The target is an HTH tetR-type domain-containing protein.

Target sequence: MPDLDALPLRERKKIQTGLRIFRTAIRLFTERDFDQVSVAEIAAAAEVSKMTVFNYFPSKEDLVMGPMEQHLDEPARVVRERAPGTSAVVALREHFTAALERFDPASGLNDDGTVLDVVRLIHRTPALALRATHGYDRVASSLLAAELLAQDPAHDELTARVATAQLLSARVALITGNHRRMLAGERAADALPAALDEARRAFALLEHGLGDYCAAVAAPASDGAGAA

Starting binder sequence: GPSVLHLMYQGYFFKKWIDKMKKALESIPPELIDPEDLEEFNRLVEEFDRYMRNHEYDKLEDILNKIIDKFREIIRKAKEKQ

Predicted complex (target, then binder):
Amino acid sequence: MPDLDALPLRERKKIQTGLRIFRTAIRLFTERDFDQVSVAEIAAAAEVSKMTVFNYFPSKEDLVMGPMEQHLDEPARVVRERAPGTSAVVALREHFTAALERFDPASGLNDDGTVLDVVRLIHRTPALALRATHGYDRVASSLLAAELLAQDPAHDELTARVATAQLLSARVALITGNHRRMLAGERAADALPAALDEARRAFALLEHGLGDYCAAVAAPASDGAGAA
Amino acid sequence: GPSVLHLMYQGYFFKKWIDKMKKALESIPPELIDPEDLEEFNRLVEEFDRYMRNHEYDKLEDILNKIIDKFREIIRKAKEKQ
């Protein structure tokens, strides 16, 4: 029988090792570019084996992208959990606006030095930029389109796919613009009014075409007051 | 203090740890686990997942510690019944 009492100590030590591997990797990538640093060099610098690095991060790209990819379902979840009577466009606008106001890295409006090191690394590294794009094109798109179709079955699969493309492309345009501001040296707090204006304008373009999508079919189980 | 990126990666590893605790509990005969303890464990995990989804990374360590404490209590009680 495994010693379950030792699990917390073993896992805390594993977390400390994983964080050391991550910090070492980001430092080396920042100093020498992603393509110029091997996993073997990261392992040596972190004082672990190459196999140990792969146990924590299945690929070299995972050292940068892994935690960020934990949120690819977020647009679908926002739509699913929206307040009754709220359209998909409004729900996603409000969610993005709130992320801007708290300077969430996912909004692109974050000026923490280590966050900017990763943003810079992704933007200058074709393999990482392609992986970020592929995650959106395959995973986030599939999940959001399925959710839109489930939430508003009066619209067909084509409409759900087009709405998804519009919503996700608007988010990408806003995030990318915010990244450019931060990489240019703007402070997130100073850029916030412009970022909010840009978000409102971008979602306004979508509201003219998608305004009531999902508004009439809010999930009845989310309200304990006995929805109709 | 710890950077936002550090807290994000820490949360990623905390989630993997929680999954291991869930698997460990599945290895215990159900008759040895108090249903109310398991219900509370699951409620705490749901709270952790909510913090992750809402990007509240600074709250993850405190809730993880509560999850660990409940896990240890379940293991202790199961050993006493065995």
């Amino acid at each position: 029988m495994p010693d379950l009492d030792a699990l917390p100590l073993r896992e805390r030590k594993k977390i400390q090792t994983g964080l050391r591997i991550f910090r070492t990797a980001i430092r080396l990538f920042t100093e020498r570019d992603f393509d110029q640093v091997s996993v073997a060099e990261i392992a040596a610098a972190a004082e672990v084996s190459k196999m140990t690095v792969f146990n924590y991060f299945p690929s070299k790209e995972d050292l940068v992208m892994g935690p960020m990819e934990q949120h690819l379902d977020e647009p679908a979840r926002v739509v699913r959990e929206r307040a009754p009577g709220t359209s998909a466009v409004v729900a996603l606008r409000e969610h993005f606006t709130a992320a801007l106001e708290r300077f969430d890295p996912a909004s692109g409006l974050n000026d923490d030095g280590t966050v900017l090191d990763v943003v810079r690394l992704i933007h200058r590294t074709p393999a990482l930029a392609l992986r970020a794009t592929h995650g959106y094109d395959r995973v986030a798109s599939s999940l959001l389109a399925a959710e839109l179709l489930a939430q508003d079955p009066a619209h067909d699969e084509l409409t759900a796919r087009v709405a998804t493309a519009q919503l996700l492309s608007a988010r990408v345009a806003l995030i990318t613009g915010n990244h450019r501001r931060m990489l240019a040296g703007e402070r997130a707090a100073d850029a916030l009014p412009a970022a909010l204006d840009e978000a409102r304008r971008a979602f306004a373009l979508l509201e003219h075409g998608l305004g009531d999508y999902c508004a009439a079919v809010a999930a009845p189980a989310s309200d304990g007051a006995g929805a109709a | 203090g710890p950077s936002v990126l550090h807290l994000m990666y820490q949360g990623y590893f905390f989630k993997k740890w929680i999954d291991k605790m869930k698997k460990a509990l599945e290895s215990i005969p159900p008759e040895l686990i108090d249903p109310e303890d398991l219900e509370e464990f699951n409620r705490l995990v749901e709270e952790f997942d909510r913090y992750m989804r809402n990007h509240e990374y600074d709250k993850l360590e405190d809730i993880l510690n509560k999850i660990i404490d409940k896990f240890r209590e379940i293991i202790r009680k199961a050993k006493e019944k065995q």

All structures and binding effects described here are computed rather than measured, so they may be mistaken.

Q: H6, in the binder's first helix, rests against the target's L19. What does the replacement H6F do?

A: It is predicted to be tolerated, with no real gain. The phenylalanine keeps L19 and reaches the target's F22 and R23, while binder M8 loses target P105. The added contact brings no net benefit, and the starting design remains the incumbent.

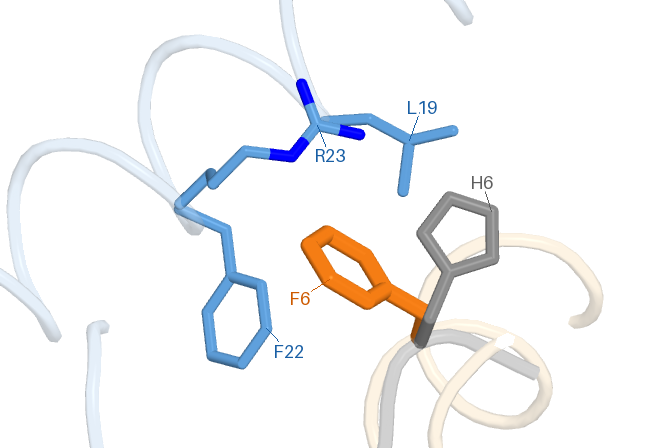
H6F beside target L19, F22 and R23, with the old side chain gray, the new one orange and target residues blue. Here and below, any dashes link polar atoms that lie close in one sampled model; some don't hold up in repeat predictions, and the text doesn't count them.

Q: Binder L5 lies against the target's F22, T114 and V118. How does L5N fare?

A: Predicted binding is weaker, so leucine stays. Asparagine keeps F22 and hydrogen-bonds to the T114 backbone but loses V118. A polar amide is probably a poor substitute for leucine in this largely hydrophobic patch.

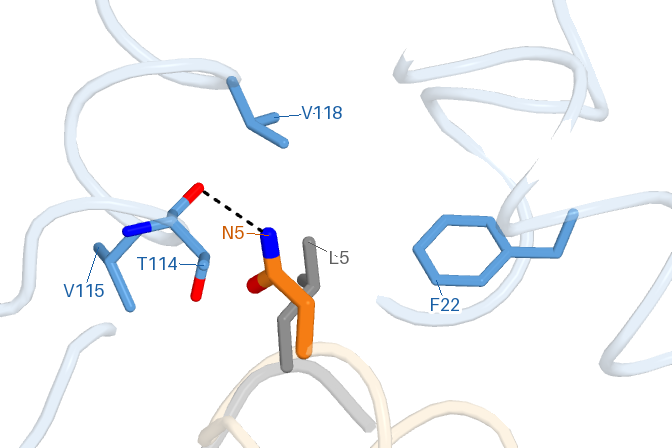
L5N with target F22, T114, V115 and V118.

Q: In the binder's third helix, I75 touches target L4. What comes of I75L?

A: Predicted binding is essentially unchanged, and the incumbent stands. Leucine meets the same L4, as might be expected of a side chain so similar in size and character.

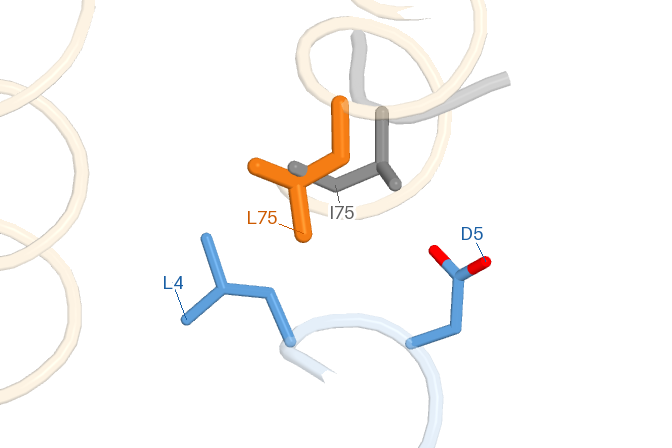
I75L near target L4 and D5.

Q: Y12, in the binder's first helix, contacts target P67 and Q70. What happens with Y12I?

A: The result is a predicted gain, and this variant becomes the incumbent. Isoleucine touches only Q70, while binder L5 and M8 now reach P67, with M8 leaving P105. Removing the bulky ring may let the helix settle more favorably against the target.

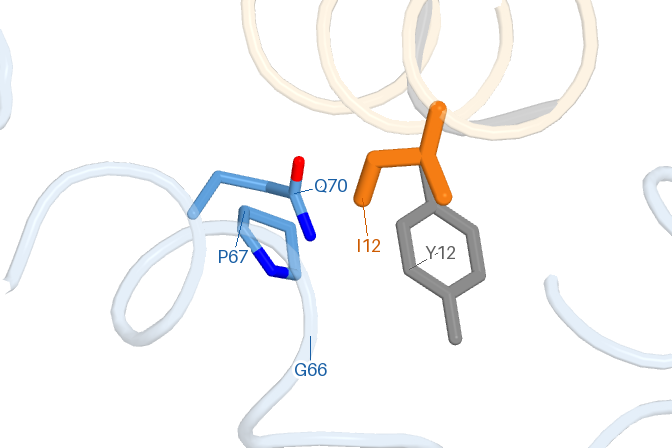
Y12I with target G66, P67 and Q70.

Q: Binder I75 still sits against target L4. What is the effect of I75R?

A: It is predicted to be advantageous and is carried forward. Arginine keeps the L4 contact. Elsewhere, binder E61 gains a salt bridge to target R12, binder K79 loses its bridge to target D5, and binder F71 leaves target L7. The third helix may have shifted, though the arginine's own contacts do not explain the gain.

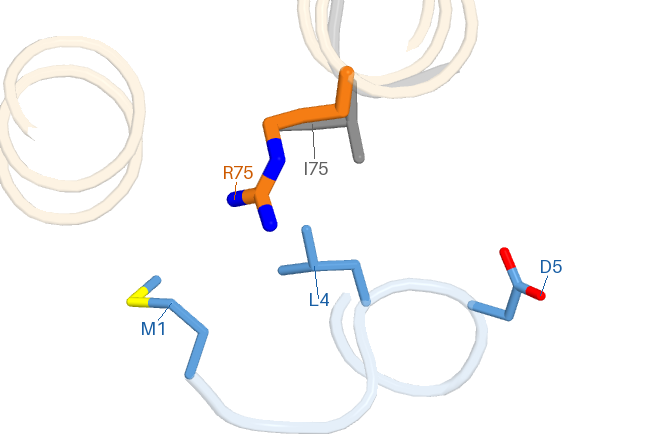
I75R near target M1, L4 and D5.

Q: Binder F71, in the same helix, now only grazes target L7. How does F71Y compare?

A: The replacement is neutral in the prediction and is not kept. Tyrosine has no lasting contact with the target, so its added hydroxyl apparently finds no useful partner there.

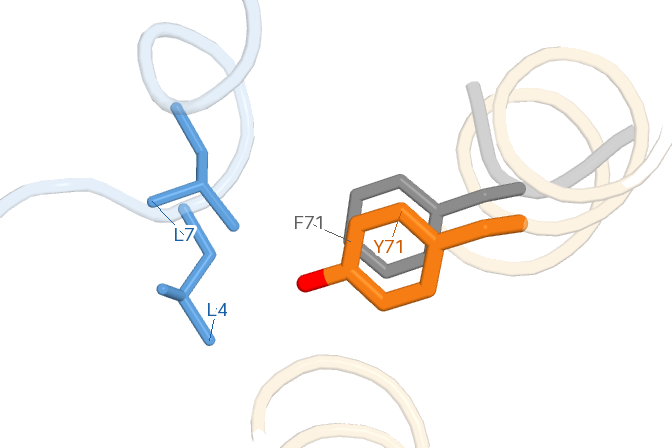
F71Y near target L4 and L7.

Q: F13, in the binder's first helix, nestles among target I15, G18, L19 and Y56. What follows from F13E?

A: A large predicted loss follows, and phenylalanine stays. Glutamate retains only I15, and binder Y9 loses target F22 and its hydrogen bonds to the backbone of target D62 and L63. A charged group probably fits badly in this mostly nonpolar pocket and leaves the ring's space unfilled.

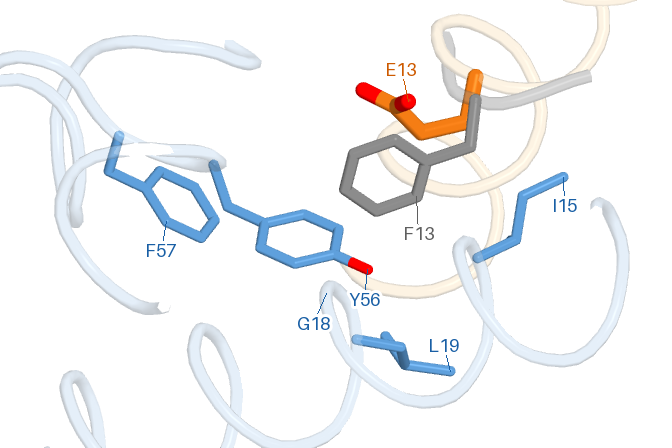
F13E with target I15, G18, L19, Y56 and F57.

Q: Binder Q10, a turn away on that helix, leans on target L19. What does Q10F do?

A: It is predicted to be severely damaging and is discarded. The ring touches target I15 as well as L19, so the contacts do not account for the loss. Even beside hydrophobic target residues, an aromatic side chain is no guarantee of improvement.

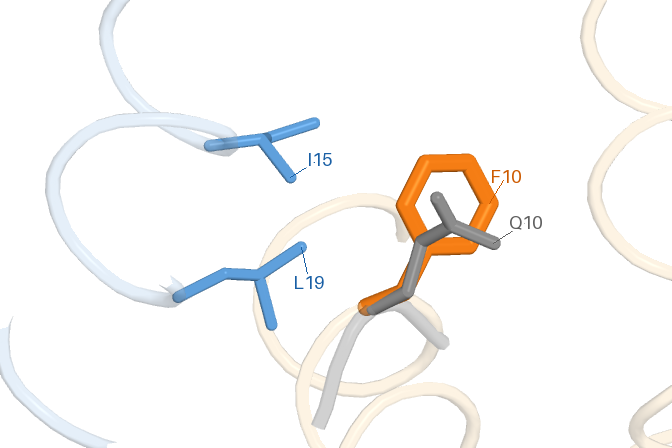
Q10F beside target I15 and L19.

Q: S3, in the loop before the binder's first helix, brushes target D112 and T114. What is the outcome of S3A?

A: Predicted binding holds about level, and serine is retained. Alanine makes no consistent target contact, which suggests that the serine hydroxyl contributes little in this incumbent.

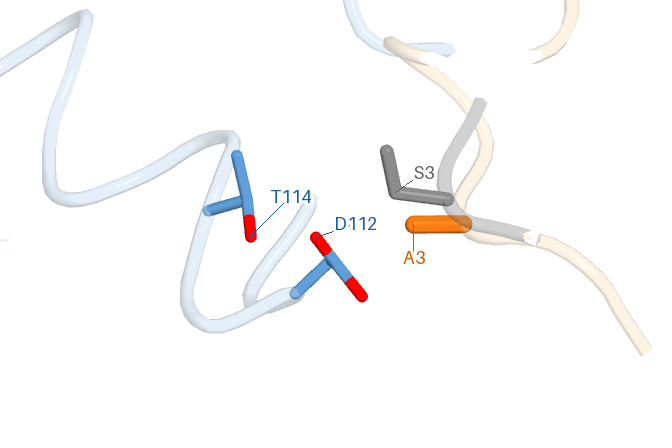
S3A near target D112 and T114.

Q: In the incumbent, binder L5 contacts target T114, V115 and V118. How does L5V fare?

A: Valine is predicted to be tolerated, though it does not displace leucine. It keeps T114 and V115 and trades V118 for target F22. Set beside L5N, this suggests that hydrophobic character matters more here than exact shape.

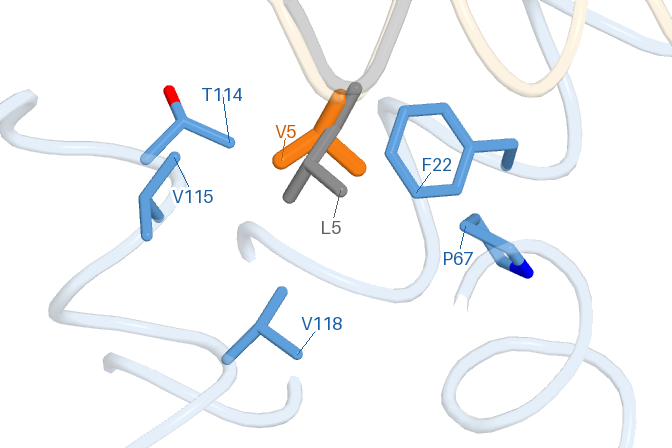
L5V with target F22, P67, T114, V115 and V118.

Q: Binder S3 is still in light contact with target D112 and T114. What about S3L?

A: This gives a predicted loss, leaving the incumbent in place. Like alanine, leucine finds no stable contact, so contacts alone do not explain the difference. The loop may simply accommodate a small side chain better than a bulky, greasy one.

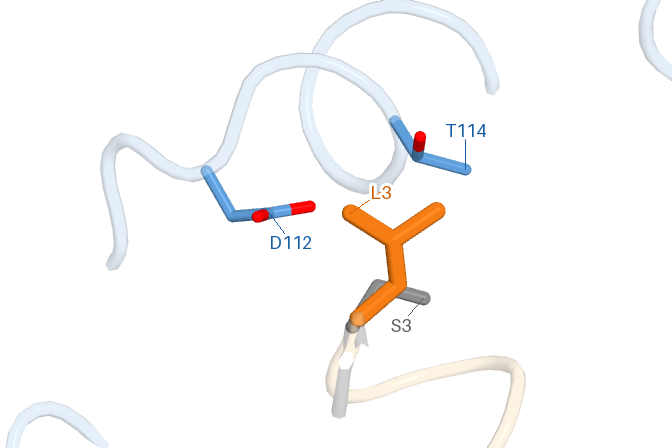
S3L near target D112 and T114.

Q: Binder F13 occupies the site lined by target I15, G18, L19 and Y56. What happens with F13V?

A: Predicted binding is far weaker, and the variant is dropped. The binder can no longer be placed reliably on the target, so there are no new contacts to interpret. Together with F13E, this suggests that the pocket needs a large side chain as well as a nonpolar one.

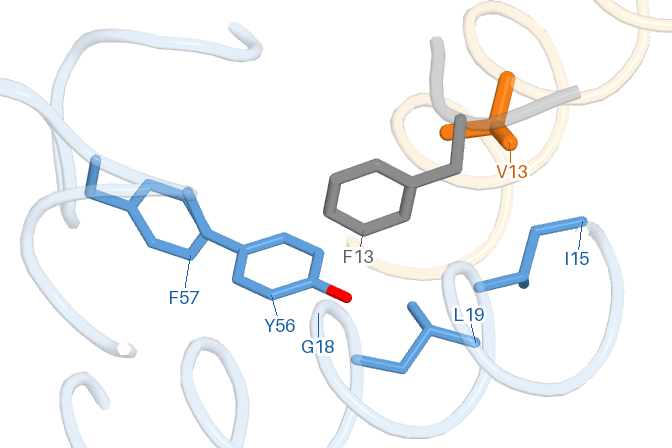
F13V with target I15, G18, L19, Y56 and F57.

Q: H55, in the loop between the binder's second and third helices, touches target H71 and hydrogen-bonds to target E74 and D104. What does H55F bring?

A: It brings a steep predicted loss, so histidine stays. The position of the binder on the target becomes uncertain. Phenylalanine has a ring but cannot donate hydrogen bonds to those acidic residues, which probably removes an important anchor.

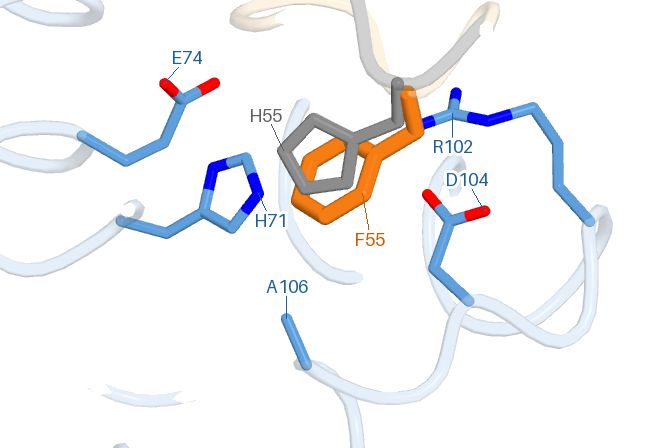
H55F with target H71, E74, R102, D104 and A106.

Q: Binder Y9 lies against target F22, F57, G66 and P67 and hydrogen-bonds to the backbone of D62, L63 and G66. Binder S27, further along the first helix, has no regular target contact. How do Y9M and S27T fare together?

A: Predicted binding is stronger, and both replacements enter the incumbent. Methionine gives up G66 and the hydrogen bonds, keeps F22, F57 and P67, and adds target L19. T27 stays off the interface, and binder S3 settles against target T114. A flexible nonpolar chain may suit the pocket at position 9, but neither replacement is tried alone, so the credit cannot be assigned.

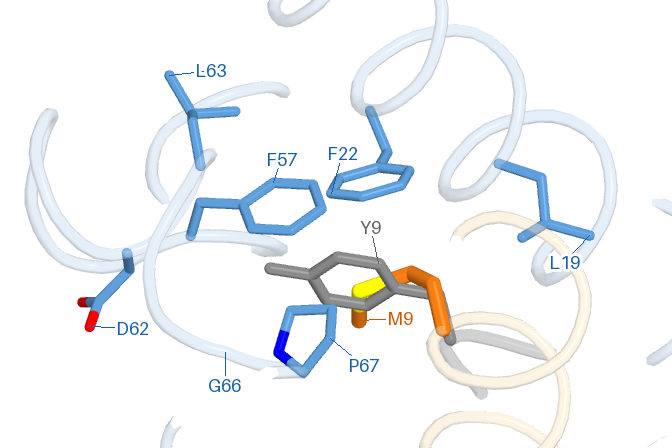
Y9M with target L19, F22, F57, D62, L63, G66 and P67.

Q: L64, in the binder's third helix, makes no sustained contact with the target. What is the effect of L64E?

A: The replacement is predicted to be damaging and is not adopted. Glutamate also stays off the target, but binder E61 loses its salt bridge to target R12 and binder M9 loses target L19, while binder F71 regains target L7. The effect is probably indirect, perhaps through disturbed packing within the binder.

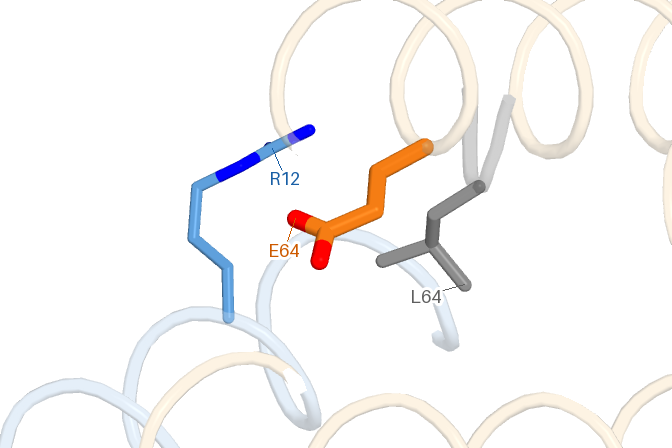
L64E near target R12.

Q: Binder N65, also in the third helix, hydrogen-bonds to target R12. How does N65S compare?

A: There is little predicted change, and asparagine is kept. The shorter serine only skims R12, and binder S3 slips off target T114. The hydrogen bond seems dispensable, possibly because binder E61 also pairs with R12.

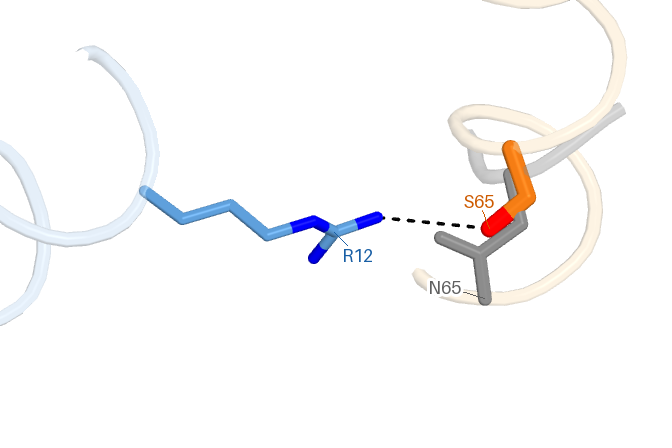
N65S beside target R12.

The best design overall carries Y9M, Y12I, S27T and I75R. Its predicted binding is far stronger than that of the starting design, and its interface is modelled with confidence.

Final binder sequence: GPSVLHLMMQGIFFKKWIDKMKKALETIPPELIDPEDLEEFNRLVEEFDRYMRNHEYDKLEDILNKIIDKFREIRRKAKEKQ

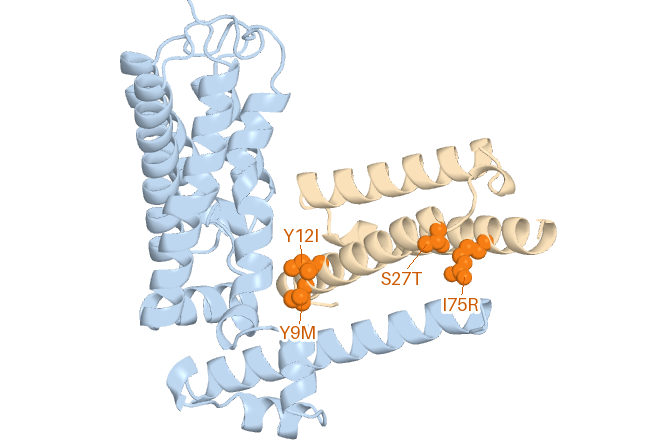
The whole final complex, with the target pale blue, the binder pale orange and the side chains that differ from the start shown as orange spheres.

The predictions favor a binder whose first helix presents nonpolar side chains to the target surface around I15, L19, F22 and P67. Binder position 13 needs a large hydrophobic residue, with phenylalanine far ahead of valine or glutamate. Position 5 takes leucine or valine better than asparagine, and position 12 prefers isoleucine to tyrosine. Methionine at position 9 is favored, at least in company with T27. Binder W17 also lies across target P8, E11, R12 and I15, though its importance is untested.

On the polar side, the predictions favor histidine at binder position 55, hydrogen-bonded to target E74 and D104. The salt bridge from binder E61 to target R12 accompanies the better designs, whereas the hydrogen bond from binder N65 appears optional. Arginine is preferred at binder position 75, although it holds no steady target contact in the final model.

The replacements tried at binder positions 6 and 71 make little difference. The predictions argue against phenylalanine at positions 10 and 55, leucine in place of a small residue at position 3, and glutamate at position 64, even though that position does not itself touch the target.